Designing an antibody Fv against PTS system transporter subunit IIB

The target is PTS system transporter subunit IIB: MNKKIVAVCESERSLNSLKMAANDLGFDLVYEIQENDNIKNELSIYDIEDASIVLFVTSDSIESIEKIDRFIDREFYEVDPKYIIEDAKSIVSEILIDLN

The starting Fv, numbered sequentially along each chain, is: VH: QVQLVQSGAEVKKPGASVKVSCKGSGYDIRYAIIHWVRQAPGQRLEWIGEIEAIDGETKYNQKFKGRVTLTVDISASTAYMELSSLRSEDTAVYYCARANDFDIYQASQIWGQGTLVTVSS VL: DVVMTQSPLSLPVTPGEPASISCRSSQSLVDSNGFTFLNWYLQKPGQSPQLLIYGASRRASGVPDRFSGSGSGTDFTLKISRVEAEDVGVYYCMQSLQYPRTFGQGTKVEIK

Structure prediction before any mutation:
Amino acid sequence: MNKKIVAVCESERSLNSLKMAANDLGFDLVYEIQENDNIKNELSIYDIEDASIVLFVTSDSIESIEKIDRFIDREFYEVDPKYIIEDAKSIVSEILIDLN
Amino acid sequence: QVQLVQSGAEVKKPGASVKVSCKGSGYDIRYAIIHWVRQAPGQRLEWIGEIEAIDGETKYNQKFKGRVTLTVDISASTAYMELSSLRSEDTAVYYCARANDFDIYQASQIWGQGTLVTVSS
Amino acid sequence: DVVMTQSPLSLPVTPGEPASISCRSSQSLVDSNGFTFLNWYLQKPGQSPQLLIYGASRRASGVPDRFSGSGSGTDFTLKISRVEAEDVGVYYCMQSLQYPRTFGQGTKVEIK
């Protein structure tokens, strides 16, 4: 099975960059978008539990993210959206190296 | 494996310079921030400065401004710290540490083994 | 410079007992986006520092769950729920919000 990455993005622009990286690197991407007070495409507990990597691609700290308790048992990365927008493929590749 | 290996111990006289190397392997040095930290005998850790490998941008602790220079040789995956006009109080173990520039908390840190620099007359 | 103050500076412990170390900063370590830039390190005898806790409360990869961090703003605490022999060394808090980055004095934890 492909590695599965779960992402919480603050914007469509960040998400689109991750989708391109998923296609190029061959990983499965499951995602949601949070627009300050709203969750679009809300991740399920099963998605989160099944993930190899959990990414928060948000400008604000996770304390301000809706329903953060879904992630209480997961290690995750908080990545500055700027880097994801510029080159998601390279950033995800480096994260995968650090996990090993 | 991500690894940092520093150059060996140095003994210097006051007024000389020292250049400590920090060679990395197992990661893409372009996204690295390399920090330099020292520890004099029996003292707390002291941050010297940092360098972003991709563009060479540096931040220095003003305590060392004018005496410290940080550089990176990307093709050799090696960071360098040069400290000039050495004094006896510069006697310390010098550490390099790598983190990822894109990681807000820089939580994935790898430290070198340390380099003892002894400054004595 | 941001002053980091640790208490106690020396902490003799009995294996299996809890330990607690406090760290106070001279100014808030929370940035405008809500990130808290407070780290805890352990330096075991003869070794390089290793990151234990970042973001005040987040365990670094591979750190046992007996280590926990808490606190906000200027007051922070590192707890070890049951001290083991391998936990001896000097513990440092460090702030990374302001330049220069600064460390606390260190807390030496040792078996009594």

All structures and outcomes here come from a model's prediction and assessment of the interface, not from measurement.

The first design makes the substitution light F35H in CDR-L1. The starting Fv has no reliable placement on the target, so F35 has no assignable contacts. The substitution is predicted to be beneficial, and this design becomes the parent sequence, the best so far, on which new designs are built and against which they are judged. H35 rests against target S61, suggesting that a compact polar ring suits this polar loop.

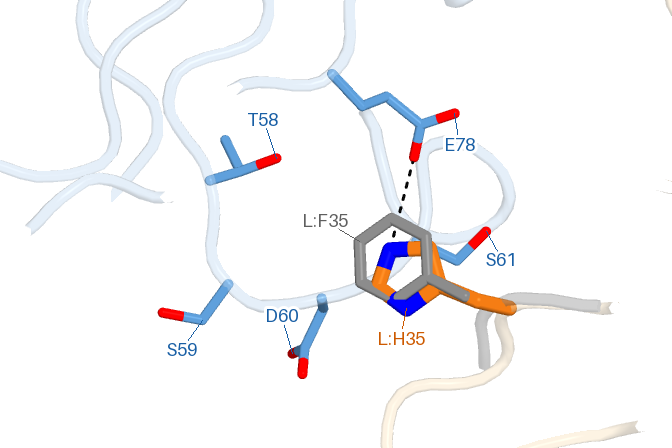
Light F35H near target S59, D60 and S61, with the old side chain gray, the new one orange and target residues blue. Each close-up shows one of several predicted models, with close polar atoms joined by dashes; the text counts only contacts that most of the models share.

Next, heavy D28L in CDR-H1 is paired with light N33V in CDR-L1. D28 makes a backbone hydrogen bond to target E94, despite their like charges, while N33 touches target S59 and bonds backbone to backbone with S61. The design scores below the parent sequence and loses its defined placement. Branched valine may disturb the backbone pairing, but either substitution could be responsible.

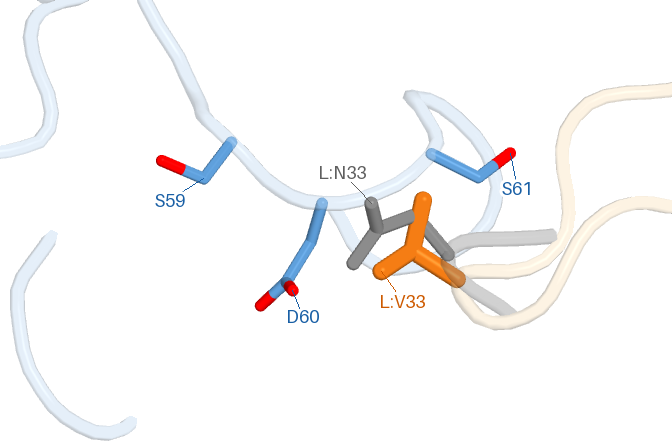
Light N33V beside target S59, D60 and S61.

Heavy F102R alters a CDR-H3 residue that nestles among target V79, Y83, I91, E94 and I95 and shares a backbone hydrogen bond with D80. The design is predicted to bind far more weakly. No dependable complex emerges, probably because this largely hydrophobic pocket accommodates a charge poorly.

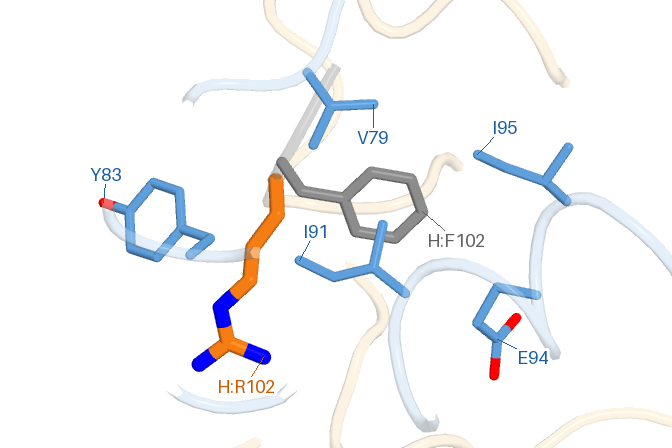
Heavy F102R with target V79, Y83, I91, E94 and I95.

Heavy I54R in CDR-H2 comes with heavy N100F in CDR-H3. I54 has no consistent contact, and N100 hydrogen-bonds to target D98. The modelled interaction gets stronger, and both substitutions are kept. R54 now lies against target Y83, and F100 against target E94 and D98. Broader coverage of these helical residues may explain the gain, though the credit cannot be divided.

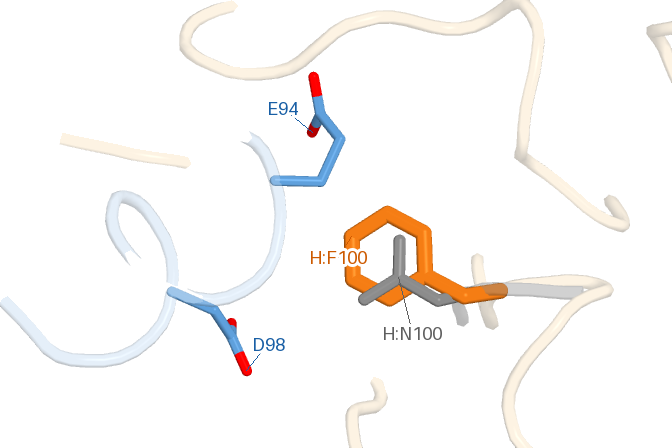
Heavy N100F with target E94 and D98.

Heavy D28A and light N33H revisit the residues facing target E94 and target S59 and S61, respectively. The pair is predicted to be neutral and is not adopted. A28 only grazes E94, while H33 preserves the backbone bond to S61 and adds a hydrogen bond to target D60. Both may be tolerated, or their effects may cancel.

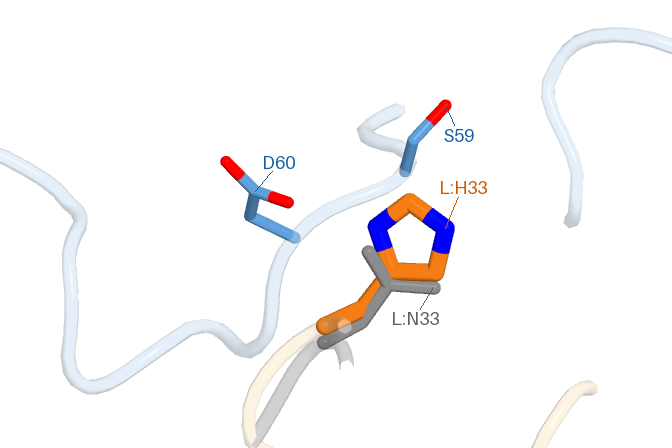
Light N33H beside target S59 and D60.

Light N33V and light H35Q together replace residues that meet target S61, N33 through its backbone and H35 by packing. The design scores far below the parent sequence. The model cannot place it with confidence, which suggests that CDR-L1 helps position the Fv, although neither substitution is isolated.

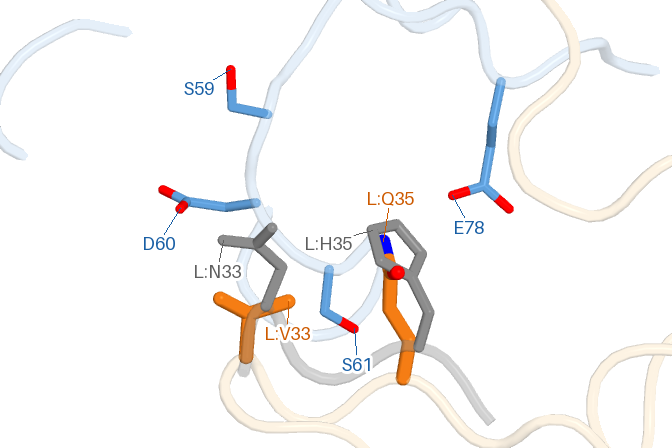
Light H35Q and N33V with target S59, D60, S61 and E78.

Another design combines heavy D103L and Q106P in CDR-H3 with light A56V in CDR-L2. D103 only brushes target Y77 and E78, and the others make no lasting contact. The combination is predicted to bind more tightly, so all three enter the parent sequence. L103 and heavy A107 now pack against target Y77, though some packing on target V79 is lost. Leucine plausibly suits this strand better than an acid near E78, but the other substitutions could help by shaping their loops.

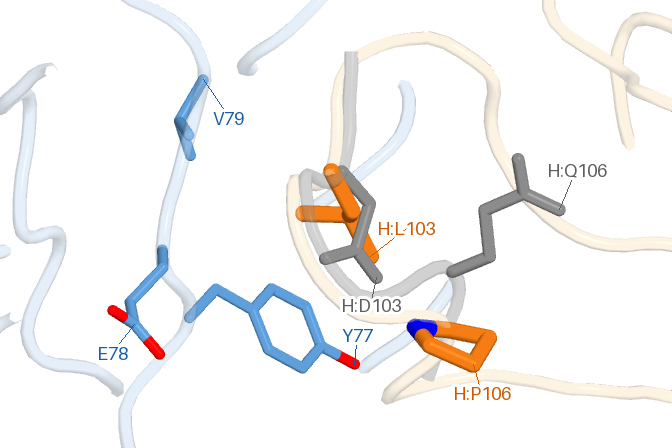
Heavy D103L and Q106P with target Y77, E78 and V79.

Light H35F restores the original residue where histidine leans on target S61. This reversal is predicted to be deleterious. F35 spreads across target S59, D60 and S61, while light N33 loses its contact with S59. Touching more of a polar loop seemingly does not help when the ring cannot hydrogen-bond.

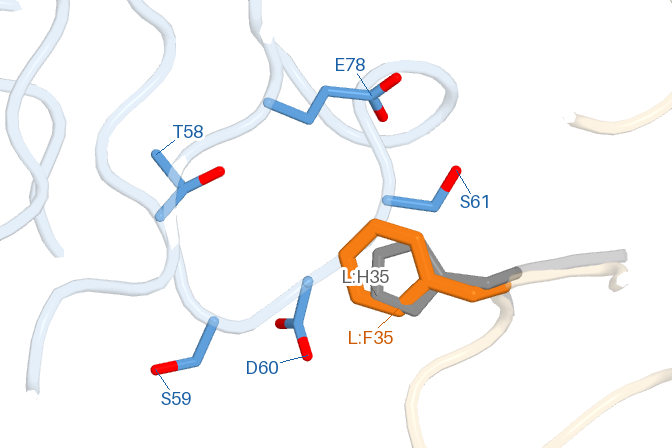
Light H35F with target S59, D60 and S61.

Light H35R changes the same neighbour of target S61, alongside heavy Q109E at a CDR-H3 position without stable contacts. The modelled interaction gets weaker. R35 hydrogen-bonds to the backbone of target T58, S59 and D60, but light N33 loses target S59 and light R58 loses target F76. The long arginine may displace its neighbours, or the added glutamate may be unwelcome near an acidic surface.

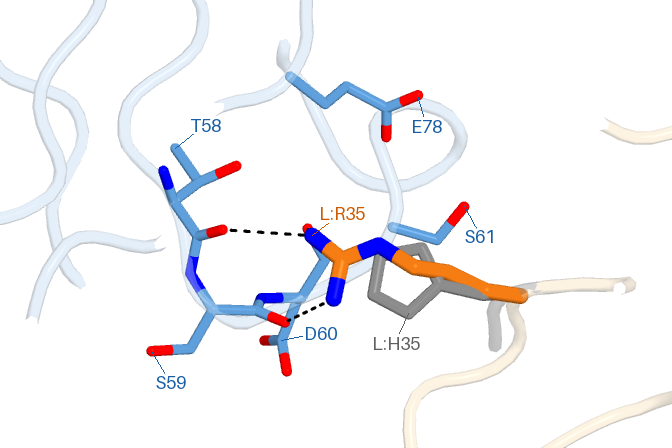
Light H35R with target T58, S59, D60 and S61.

Heavy T58A in CDR-H2, heavy A107P and light N33D are tried together. T58 has no regular partner, A107 touches target Y77, and N33 engages target S59 and S61. Predicted binding is much weaker. P107 leaves Y77, D33 scarcely reaches S61, and heavy S108 loses its hydrogen bond to target D98. Repulsion between D33 and target D60 is one possible cause, and distortion of CDR-H3 by proline is another.

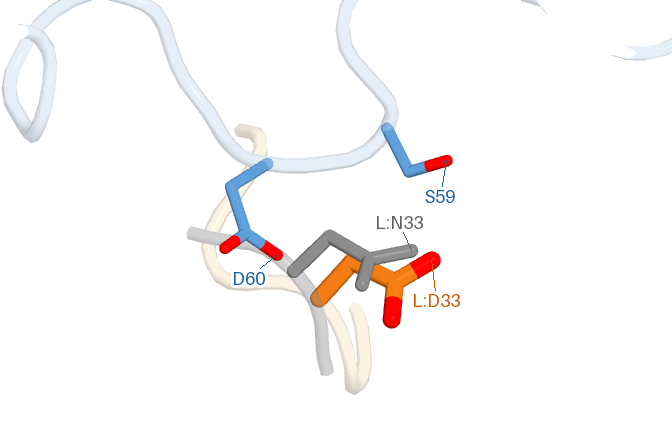
Light N33D beside target S59 and D60.

The next design carries heavy D28N, heavy F102V and light R58G. D28 adjoins target E94, F102 fills the hydrophobic pocket, and R58 in CDR-L2 packs against target I62 and F76 and forms salt bridges with E63 and E78. The set is predicted to be strongly deleterious. N28 keeps the backbone bond, but V102 no longer reaches target E94 or I95, and G58 loses the arginine's contacts. An underfilled pocket and missing salt bridges are both likely contributors.

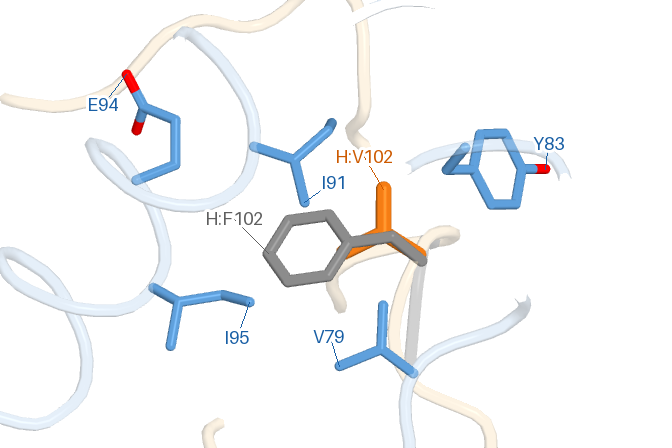
Heavy F102V with target V79, Y83, I91, E94 and I95.

Light H35K puts lysine in place of the ring resting on target S61. It scores below the parent sequence. K35 hydrogen-bonds to the backbone of target S59 but gives up S61, and heavy A107 and S108 lose target Y77 and D98. A flexible charged chain apparently cannot reproduce the fit of histidine.

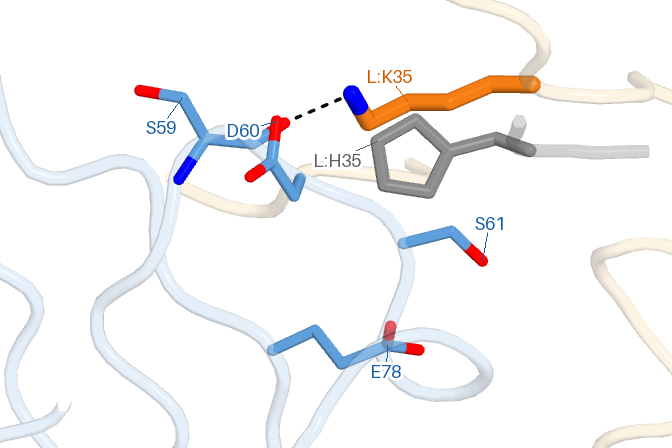
Light H35K with target S59, D60, S61 and E78.

Heavy D28N and heavy D101L replace the aspartates beside target E94 and, in CDR-H3, against target Y83. The design scores above the parent sequence and replaces it. N28 retains the backbone bond without the like charge, and L101 stays on Y83. Heavy F102 regains target V79, and heavy Y31 trades target S90 and E94 for I91. Reduced repulsion and a more hydrophobic partner for Y83 may both help, though removing the charge at heavy 28 brought no net gain in the D28A design.

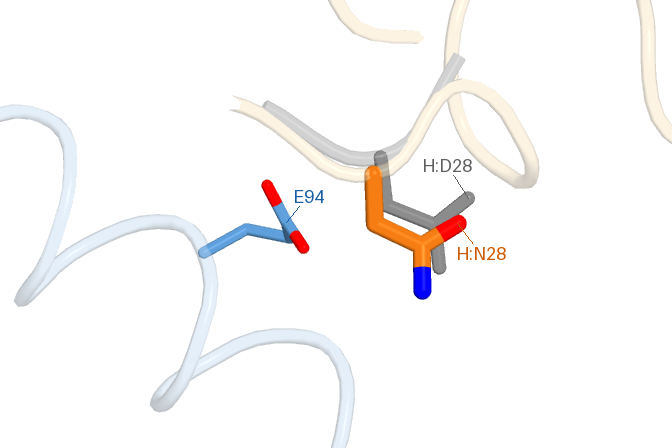
Heavy D28N beside target E94.

Heavy F102Q and heavy I104V change the pocket residue and a neighbour that packs against target E78 and D80. The modelled interaction becomes far weaker. Both positions keep their backbone hydrogen bonds, but Q102 loses target V79, E94 and I95, and V104 loses D80. Backbone pairing thus seems insufficient without hydrophobic bulk.

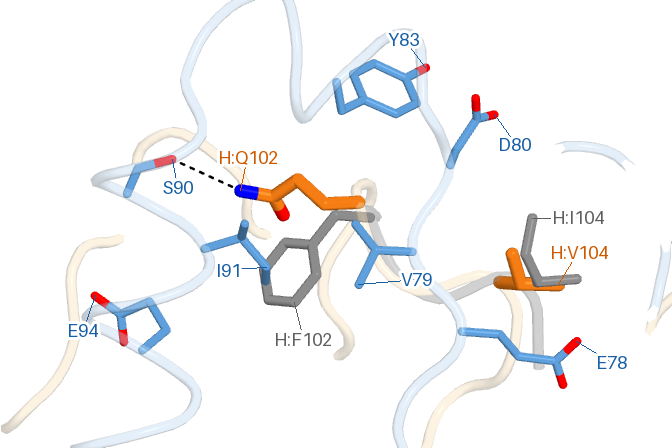
Heavy F102Q and I104V with target E78, V79, D80, Y83 and I91.

Heavy Y27V shrinks a CDR-H1 residue in glancing contact with target E94. The substitution is predicted to be neutral, and the parent sequence stands. V27 makes no persistent contact, so the tyrosine probably contributes little to the interface.

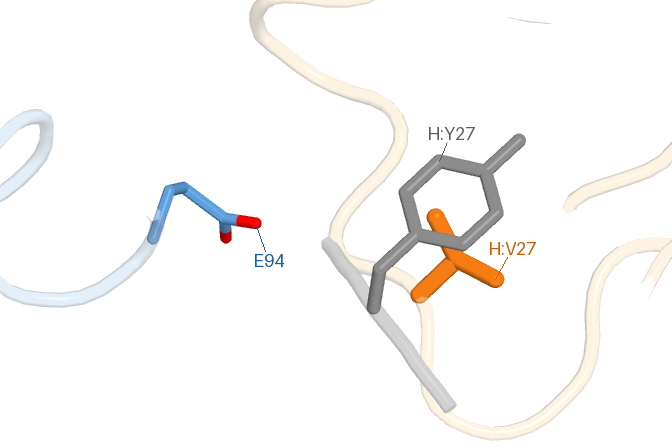
Heavy Y27V with target E94.

The best design overall carries light F35H and A56V with heavy D28N, I54R, N100F, D101L, D103L and Q106P. It scores far above the start, and its interface is predicted with confidence.

Its sequence is: VH: QVQLVQSGAEVKKPGASVKVSCKGSGYNIRYAIIHWVRQAPGQRLEWIGEIEARDGETKYNQKFKGRVTLTVDISASTAYMELSSLRSEDTAVYYCARAFLFLIYPASQIWGQGTLVTVSS VL: DVVMTQSPLSLPVTPGEPASISCRSSQSLVDSNGHTFLNWYLQKPGQSPQLLIYGVSRRASGVPDRFSGSGSGTDFTLKISRVEAEDVGVYYCMQSLQYPRTFGQGTKVEIK

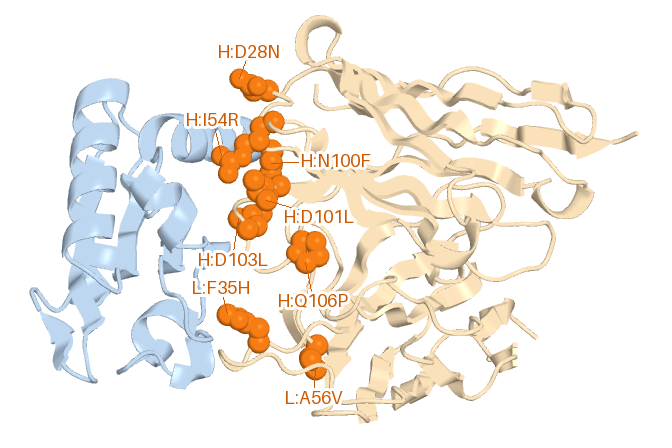
The final complex, with the target pale blue, the Fv pale orange and side chains that differ from the start as orange spheres.

Against this target, the predictions favor a hydrophobic CDR-H3 whose backbone pairs with target E78 and D80. At its centre, heavy F102 fills the pocket of target V79, Y83, I91 and I95. Around it, the best design places nonpolar heavy F100, L101, L103 and I104 against target E94, Y83, Y77 and E78, respectively, although these were only varied in combinations.

At the acidic rim, the predictions favor arginine at light 58, bridging to target E63 and E78, and at heavy 54, bridging to target E86, with uncharged heavy N28 beside target E94. The target loop from S59 to S61 is best matched by histidine at light 35 and a residue at light 33 that preserves the backbone bond, as asparagine and histidine do. The predictions disfavor smaller or charged residues at heavy 102, every tested replacement of light H35, and designs containing valine or aspartate at light 33, proline at heavy 107 or glycine at light 58.